The target was the Clan AA aspartic protease from Salinibacter ruber.

Target sequence: MTIRHVTASGHVQIQIVVEDSNEGTHDVQALLDTGFNGALALPAQRIAALGLKRRGQVTAVLASGEERNVPTYRATVRVGRTRHSAVVAEAGESLVGMRLLWGFDLGIQCIDGGKVDLDRLS

Starting minibinder: ETVVEAALRAANEAKGNLPDTLAGIKIYRFNHPKEGQLVVARVYYKDKNGKVIRQFSVVLQAYKDKDGKIQYRAIDVTEVKRRPKQ

A model of the two together, with the target as the first chain:
Amino acid sequence: MTIRHVTASGHVQIQIVVEDSNEGTHDVQALLDTGFNGALALPAQRIAALGLKRRGQVTAVLASGEERNVPTYRATVRVGRTRHSAVVAEAGESLVGMRLLWGFDLGIQCIDGGKVDLDRLS
Amino acid sequence: ETVVEAALRAANEAKGNLPDTLAGIKIYRFNHPKEGQLVVARVYYKDKNGKVIRQFSVVLQAYKDKDGKIQYRAIDVTEVKRRPKQ
């Protein structure tokens, strides 16, 4: 399975590692979304599978323009070799946002099958 | 379909045809603010020496069938890897 690449539909797909509550890890496929300023969004069933602890809630703006509160959770996430304590917002799909990308130089070849590089800046 | 039956079927499908055999199953509950209580099963498989070598996390959703009986179906299956030592 390719860890990072540009899809035919023009999305950047990335694999991250999320630690569960029982000394396990899950490989999670997500869309990289530089327009998302949080860390990670995951569907409810994925959150349950990981056993993530509830943290609180955040107000999200839906595509319709409606605002709603969504639950948030806490997780340890690994991007490359770096582990982060991250807030996870519940959403309909898995997204990696700028909070997890912070500290990386992101290179994207914007073509079908294009290369996606993440390099630690420090 | 019971929790155990649904969990084992889903995990066996995800595991594939390898010769690993069931080592055990642990059942957990996860409370979701809107969907209520989900059931999470951790399914373990062992090699011929009794060493656990694969494990899966299965999320199950309860539903009522036409007769009003509670049934379960798997809505997510993920293979779980051991956290590597640092």

All structures and binding outcomes here were predicted, and none was checked by experiment.

The first round put aspartate in place of the binder's His32 and glutamate in place of Lys34, which may have rendered it less potent than the starting design, the initial template. Both mutations made a loop more acidic, but neither design had a dependable placement on the target, so contacts could not explain the decline.

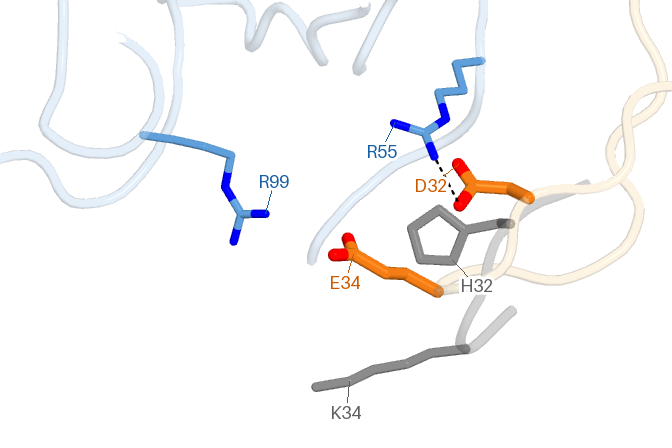
Aspartate for His32 and glutamate for Lys34 near target Arg55 and Arg99, with the old binder overlaid on the new pose, old side chains gray, new ones orange and target residues blue. In every panel, a dashed line is a polar contact in that particular model; the text follows the consensus of the predictions, so the two can differ.

The second round placed leucine at the binder's Glu35 and phenylalanine at Val80, and predicted affinity was essentially unchanged. The added hydrophobic surface on these loops did not settle the binder into a defined position, and the template stayed.

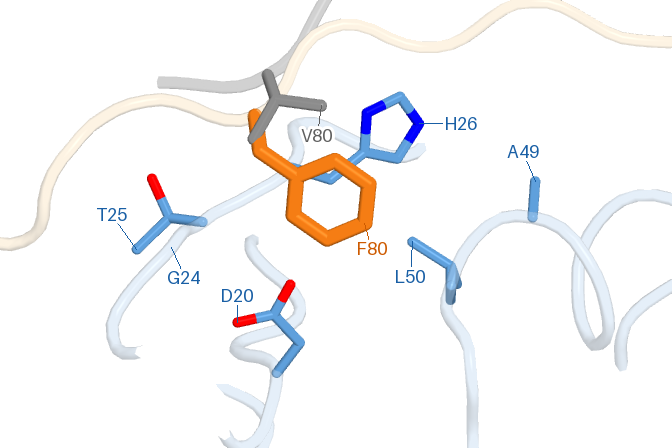
Phenylalanine for Val80, with target Asp20, Thr25, His26, Ala49 and Leu50.

Isoleucine in place of Thr78 yielded a binder expected to grip the target less firmly than the template. It removed a hydroxyl from the binder's fourth strand, but docking remained too uncertain to say why this hurt.

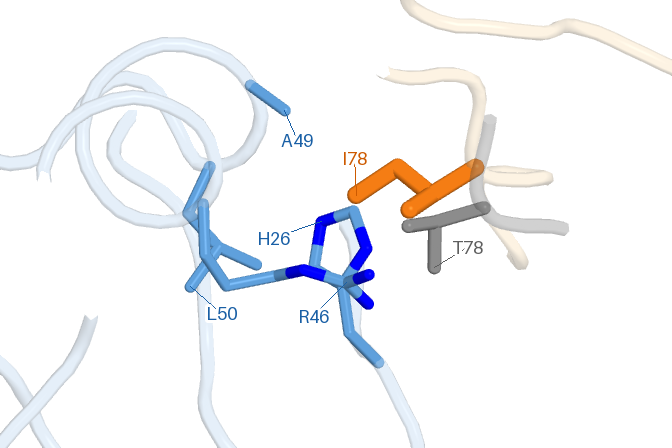
Isoleucine for Thr78, with target His26, Arg46, Ala49 and Leu50.

The variant with isoleucine in place of Phe30 and glutamate in place of Lys81 performed worse than the template in the predictions. The binder lost an aromatic ring from its first strand and reversed a loop charge. With no reliable complex to inspect, neither mutation could be singled out.

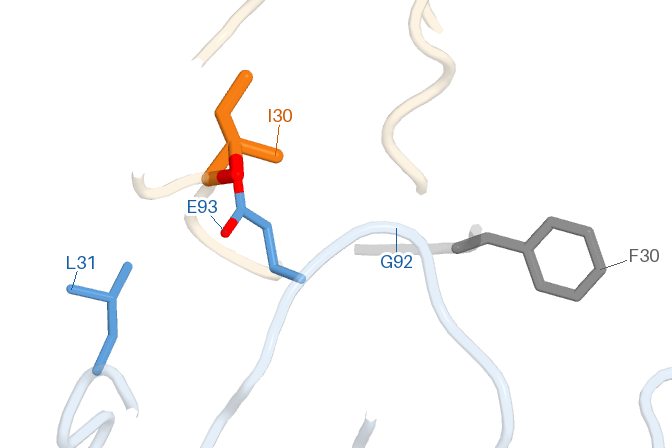
Isoleucine for Phe30 near target Leu31, Gly92 and Glu93, with the old binder overlaid on the new pose.

With lysine in place of the binder's Tyr28, on the first strand, and isoleucine in place of His32, modelled binding was weaker. The interface was again unresolved and offered no explanation, and the starting design remained the template.

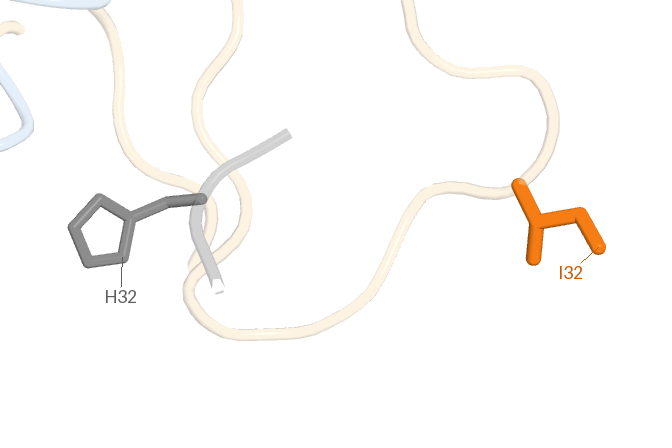
Isoleucine for His32, with the old binder overlaid on the new pose and no target residue near enough to draw.

The next round combined isoleucine in place of Thr78 with phenylalanine in place of Val80. This was a keeper, predicted to bind far better, and it became the template. The binder now had a well-defined position. Its Ile78 nestled against target His26 and the helix residues Arg46, Ala49 and Leu50, while Phe80 lay against target Asp20, Glu23, Thr25 and Leu50. Neither mutation had helped in its earlier setting, which suggested that the two hydrophobic side chains worked together, covering enough surface around Leu50 to anchor the binder.

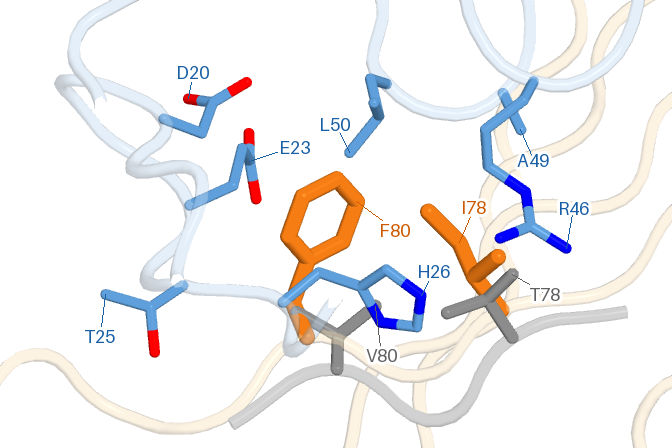
Isoleucine for Thr78 and phenylalanine for Val80, with target Glu23, Thr25, His26, Arg46, Ala49 and Leu50.

Aspartate in place of His32, this time alone, may have left the binder far less potent than the new template. The histidine had rested against target Glu90 and hydrogen-bonded to it, whereas the variant no longer docked convincingly. Aspartate would ordinarily be unable to donate that bond and would probably repel the glutamate. His32 was retained.

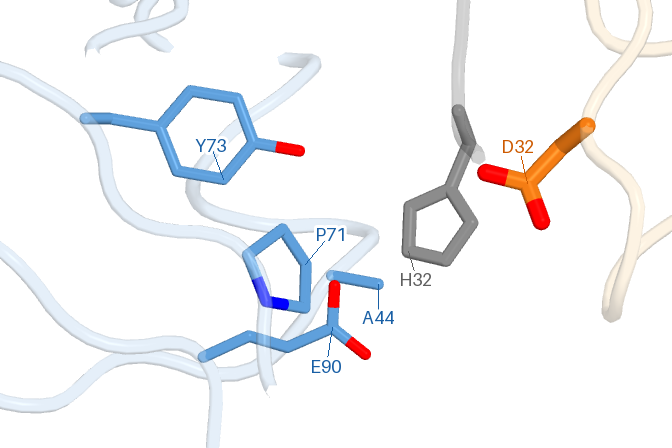
Aspartate for His32 near target Ala44, Pro71, Tyr73 and Glu90, with the variant overlaid on the earlier pose.

Computed affinity after putting phenylalanine in place of Arg42 was sharply reduced. From the binder's second strand, the arginine had formed a salt bridge with target Glu23, and without it the placement became unreliable. An uncharged ring was presumably a poor partner for that carboxylate, so the mutation was discarded.

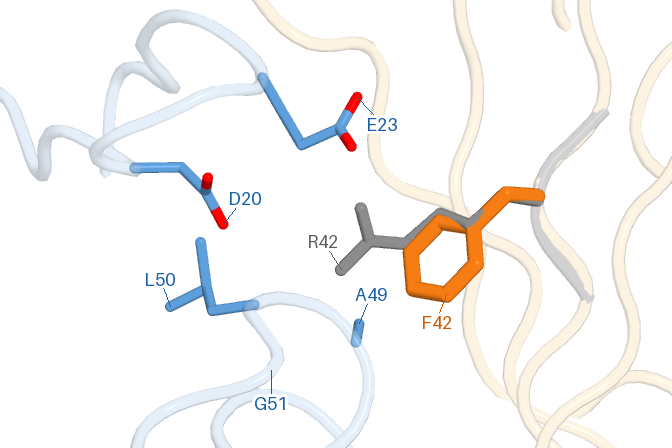
Phenylalanine for Arg42 near target Asp20, Glu23, Ala49 and Leu50, with the variant overlaid on the earlier pose.

Tyrosine in place of Lys81 gave a binder predicted to hold the target far less firmly than the template. The lysine had made a main-chain hydrogen bond with the backbone of target Thr25 and a salt bridge with target Asp27. The variant had no trustworthy pose. Since tyrosine could in principle make the same backbone bond, the missing positive charge was the likelier cause.

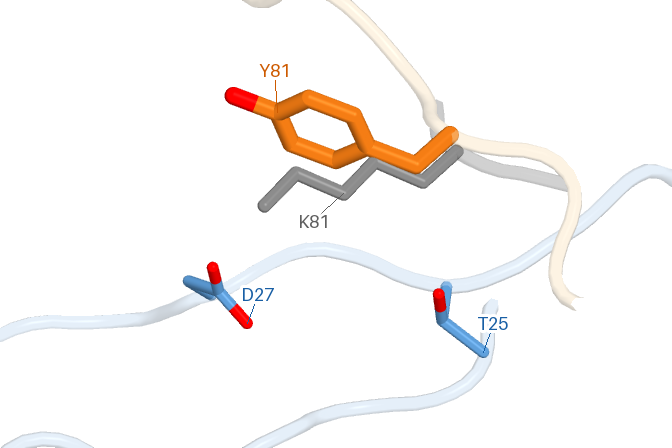
Tyrosine for Lys81, with target Thr25 and Asp27.

The variant carrying valine in place of Arg82 performed worse than the template in the modelling. This binder loop residue had only grazed target Gly24 and Thr25, and valine only grazed Glu23. The neighboring binder residue Phe80, however, lost its contact with Glu23, so the cost may have come indirectly, through a shift in the loop. The arginine stayed.

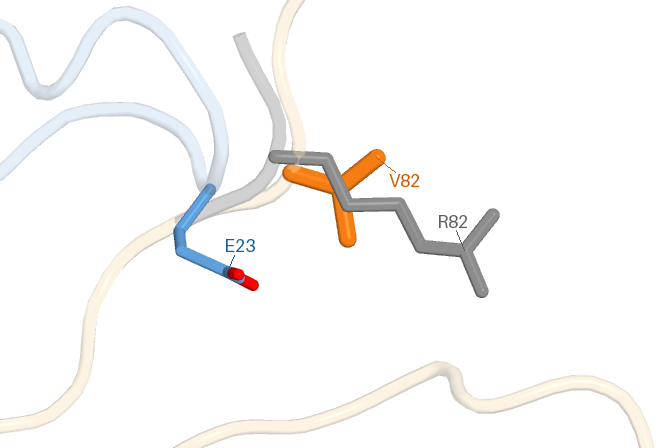
Valine for Arg82, with target Glu23.

With leucine in place of Ile75, predicted binding was stronger, and the mutation joined the template. Both side chains leaned on target Gln45 from the binder's fourth strand, so the visible gains lay elsewhere. Binder Asp76 now pressed against target Arg46 and Ala49, and binder Arg83 formed a salt bridge with target Glu19. Moving the side-chain branch away from the backbone may have let the strand sit more snugly along the target helix.

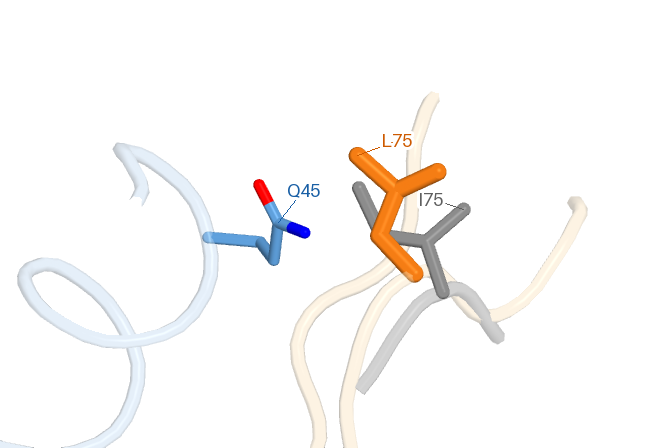
Leucine for Ile75, with target Gln45.

Glutamine in place of Glu79 was a mutation to drop, with far poorer binding predicted. This residue of the binder's fourth strand had hydrogen-bonded to target His26 through its backbone, and the variant lost any clear placement. Glutamine has the same backbone and nearly the same shape, so the contacts did not account for the loss. The negative charge may have mattered in some less direct way.

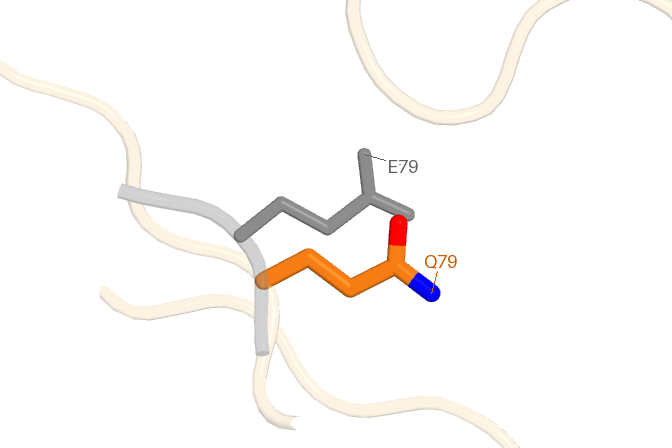
Glutamine for Glu79, with no target residue close enough to show.

Asparagine in place of Asp76, together with arginine in place of Glu79, may have made the binder far less potent than the template. Binder Asp76 had lain against target Gln45, Arg46 and Ala49 and formed a salt bridge with Arg46, which a neutral amide cannot do. Glu79 had supplied the backbone bond to target His26. The variant's position was uncertain, and because changing Glu79 alone had already been costly, the lost salt bridge could not be given the blame. Both acids were kept.

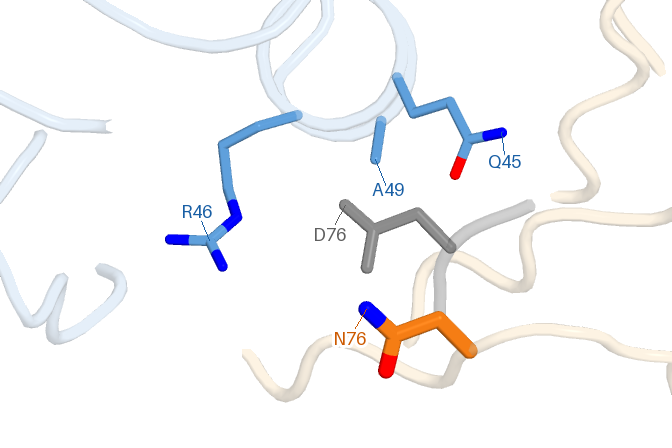
Asparagine for Asp76, with target Gln45, Arg46 and Ala49.

After glycine went in place of Phe80 and tyrosine in place of Arg83, predicted affinity fell steeply and the template stood. The binder's ring had covered target Asp20, Glu23, Thr25, His26 and Leu50, and its arginine had paired with target Glu19. The variant could not be placed with confidence. Removing the ring, making the loop more flexible and losing the charge could each have contributed.

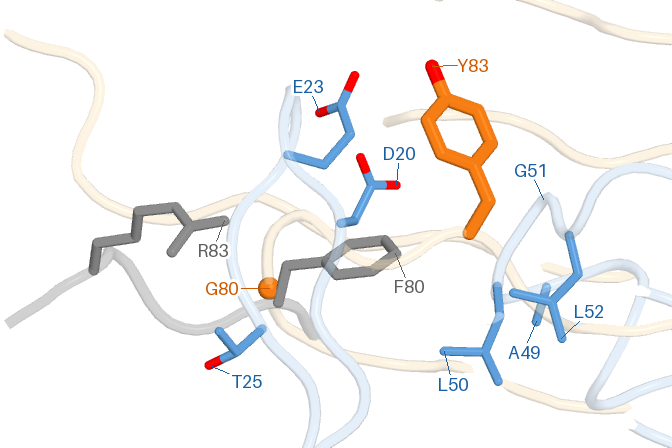
Glycine for Phe80 and tyrosine for Arg83 near target Asp20, Glu23, Thr25 and Leu50, with the variant overlaid on the earlier pose.

Isoleucine in place of Val40 and histidine in place of Lys81 produced a binder expected to grip much less firmly than the template. Val40, on the binder's second strand, had touched target Ala48, while Lys81 had engaged target Thr25 and Asp27. No dependable complex remained. Isoleucine might have crowded the helix, and mostly neutral histidine would be a weak partner for Asp27. The effects were not separated, although the result agreed with the earlier losses when Lys81 gave up its charge.

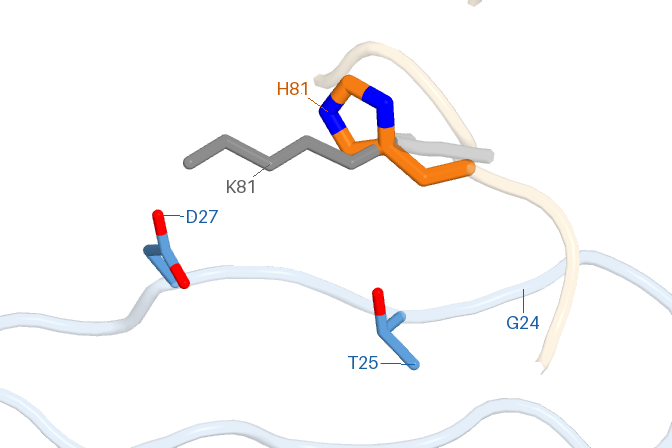
Histidine for Lys81, with target Gly24, Thr25 and Asp27.

The variant with valine in place of Gln55 was computed to perform better against the target, and it became the template. Glutamine, on the binder's third strand, had touched target Glu23 and hydrogen-bonded to its backbone. Valine kept the packing without the bond. Binder Phe80 moved onto target Ser21 and away from Asp20, Thr25 and His26, while binder Arg83 gained a hydrogen bond to the backbone of target Glu19. A compact side chain that favors strands may have allowed a better fit to this target loop, outweighing the lost bond.

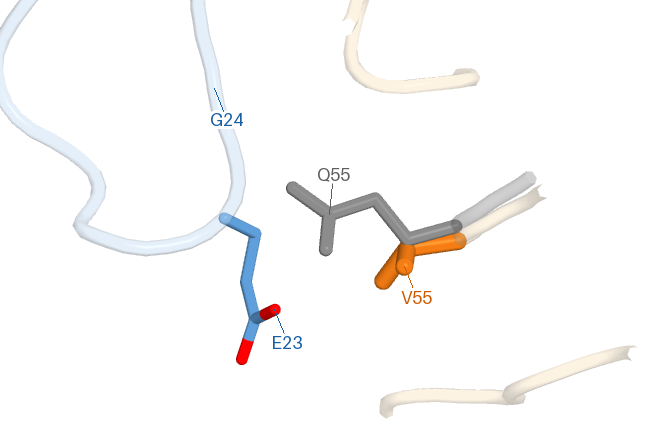
Valine for Gln55, with target Glu23 and Gly24.

With glutamate in place of the binder's Gly24 and leucine in place of its Val77, modelled binding was far weaker, and the template was kept. Neither strand position touched the target consistently before or after. Binder Phe30 gained contacts with target Ile47 and Tyr73, and binder Pro33 with target Pro71, but these did not explain the decline. The larger side chains may have disturbed the binder's own fold.

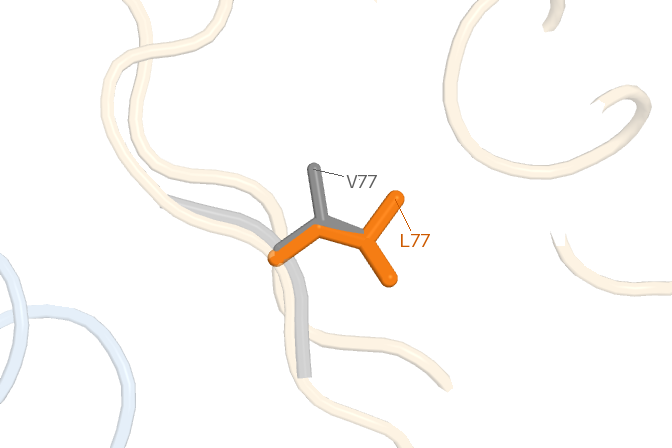
Leucine for Val77, with no target residue within drawing range.

Serine in place of Lys34 brought neither gain nor loss in predicted binding, so the template was unchanged. The binder's lysine had sat near the like charge of target Arg68, and serine made no lasting contact. Any repulsion was apparently minor, perhaps because a flexible lysine on a loop can turn away.

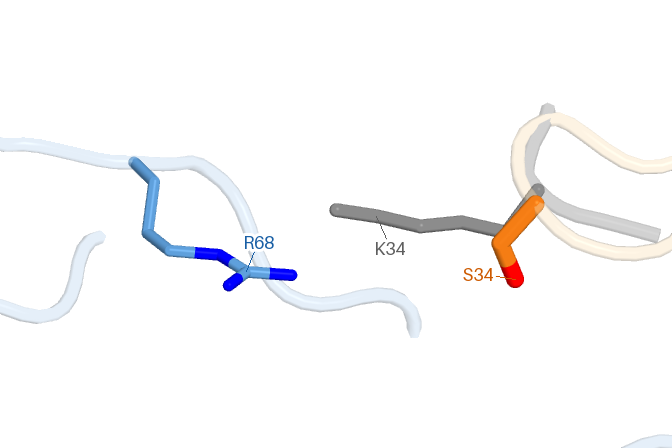
Serine for Lys34, with target Arg68.

The best design carried valine at 55, leucine at 75, isoleucine at 78 and phenylalanine at 80. It had a confidently modelled interface and was predicted to bind far better than the start.

Final minibinder: ETVVEAALRAANEAKGNLPDTLAGIKIYRFNHPKEGQLVVARVYYKDKNGKVIRVFSVVLQAYKDKDGKIQYRALDVIEFKRRPKQ

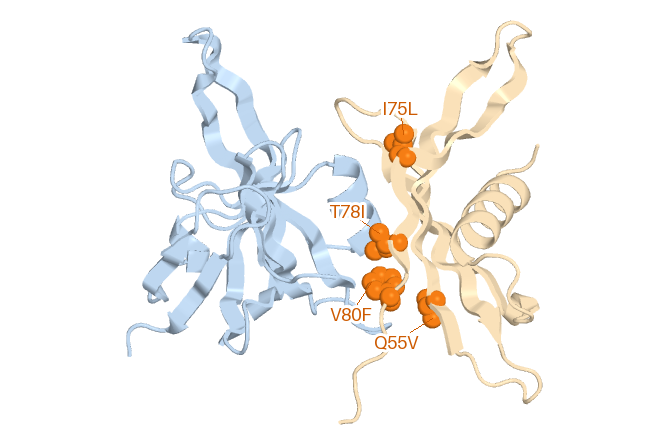
The final complex, with the target pale blue, the binder pale orange and the side chains that differ from the start as orange spheres.

The predictions favored hydrophobic coverage of the target helix from Ala44 to Leu50 and the nearby loop around Glu23. Binder Ile78, between target His26 and the helix, and Phe80, finally against target Ser21, Glu23 and Gly24, paid off as a pair. Leucine was preferred at binder position 75, against target Gln45, and valine at 55, against Glu23. Binder Phe30, Val40 and Val59 covered target Ala48, with Val59 also reaching Gln45 and Ala49.

Around this patch, the models favored matched polar partners: a hydrogen-bond donor at binder position 32 for target Glu90, an acid at 76 for Arg46, and backbone bonds from 79 and 81 to His26 and Thr25. Binder Tyr44 hydrogen-bonded to target Glu23, Ser57 to the backbone of Ala49, and Arg83 to the backbone of Glu19 and Ser21.

The predictions argued against an acid facing target Glu90, stripping the side chain from binder Phe80 along with the charge of Arg83, and enlarging binder Gly24 and Val77 together. They also favored keeping the binder's charged Arg42, Glu79, Lys81 and Arg82, even though the final model showed no salt bridge from any of them to the target. Binder position 34, by contrast, accepted lysine or serine about equally.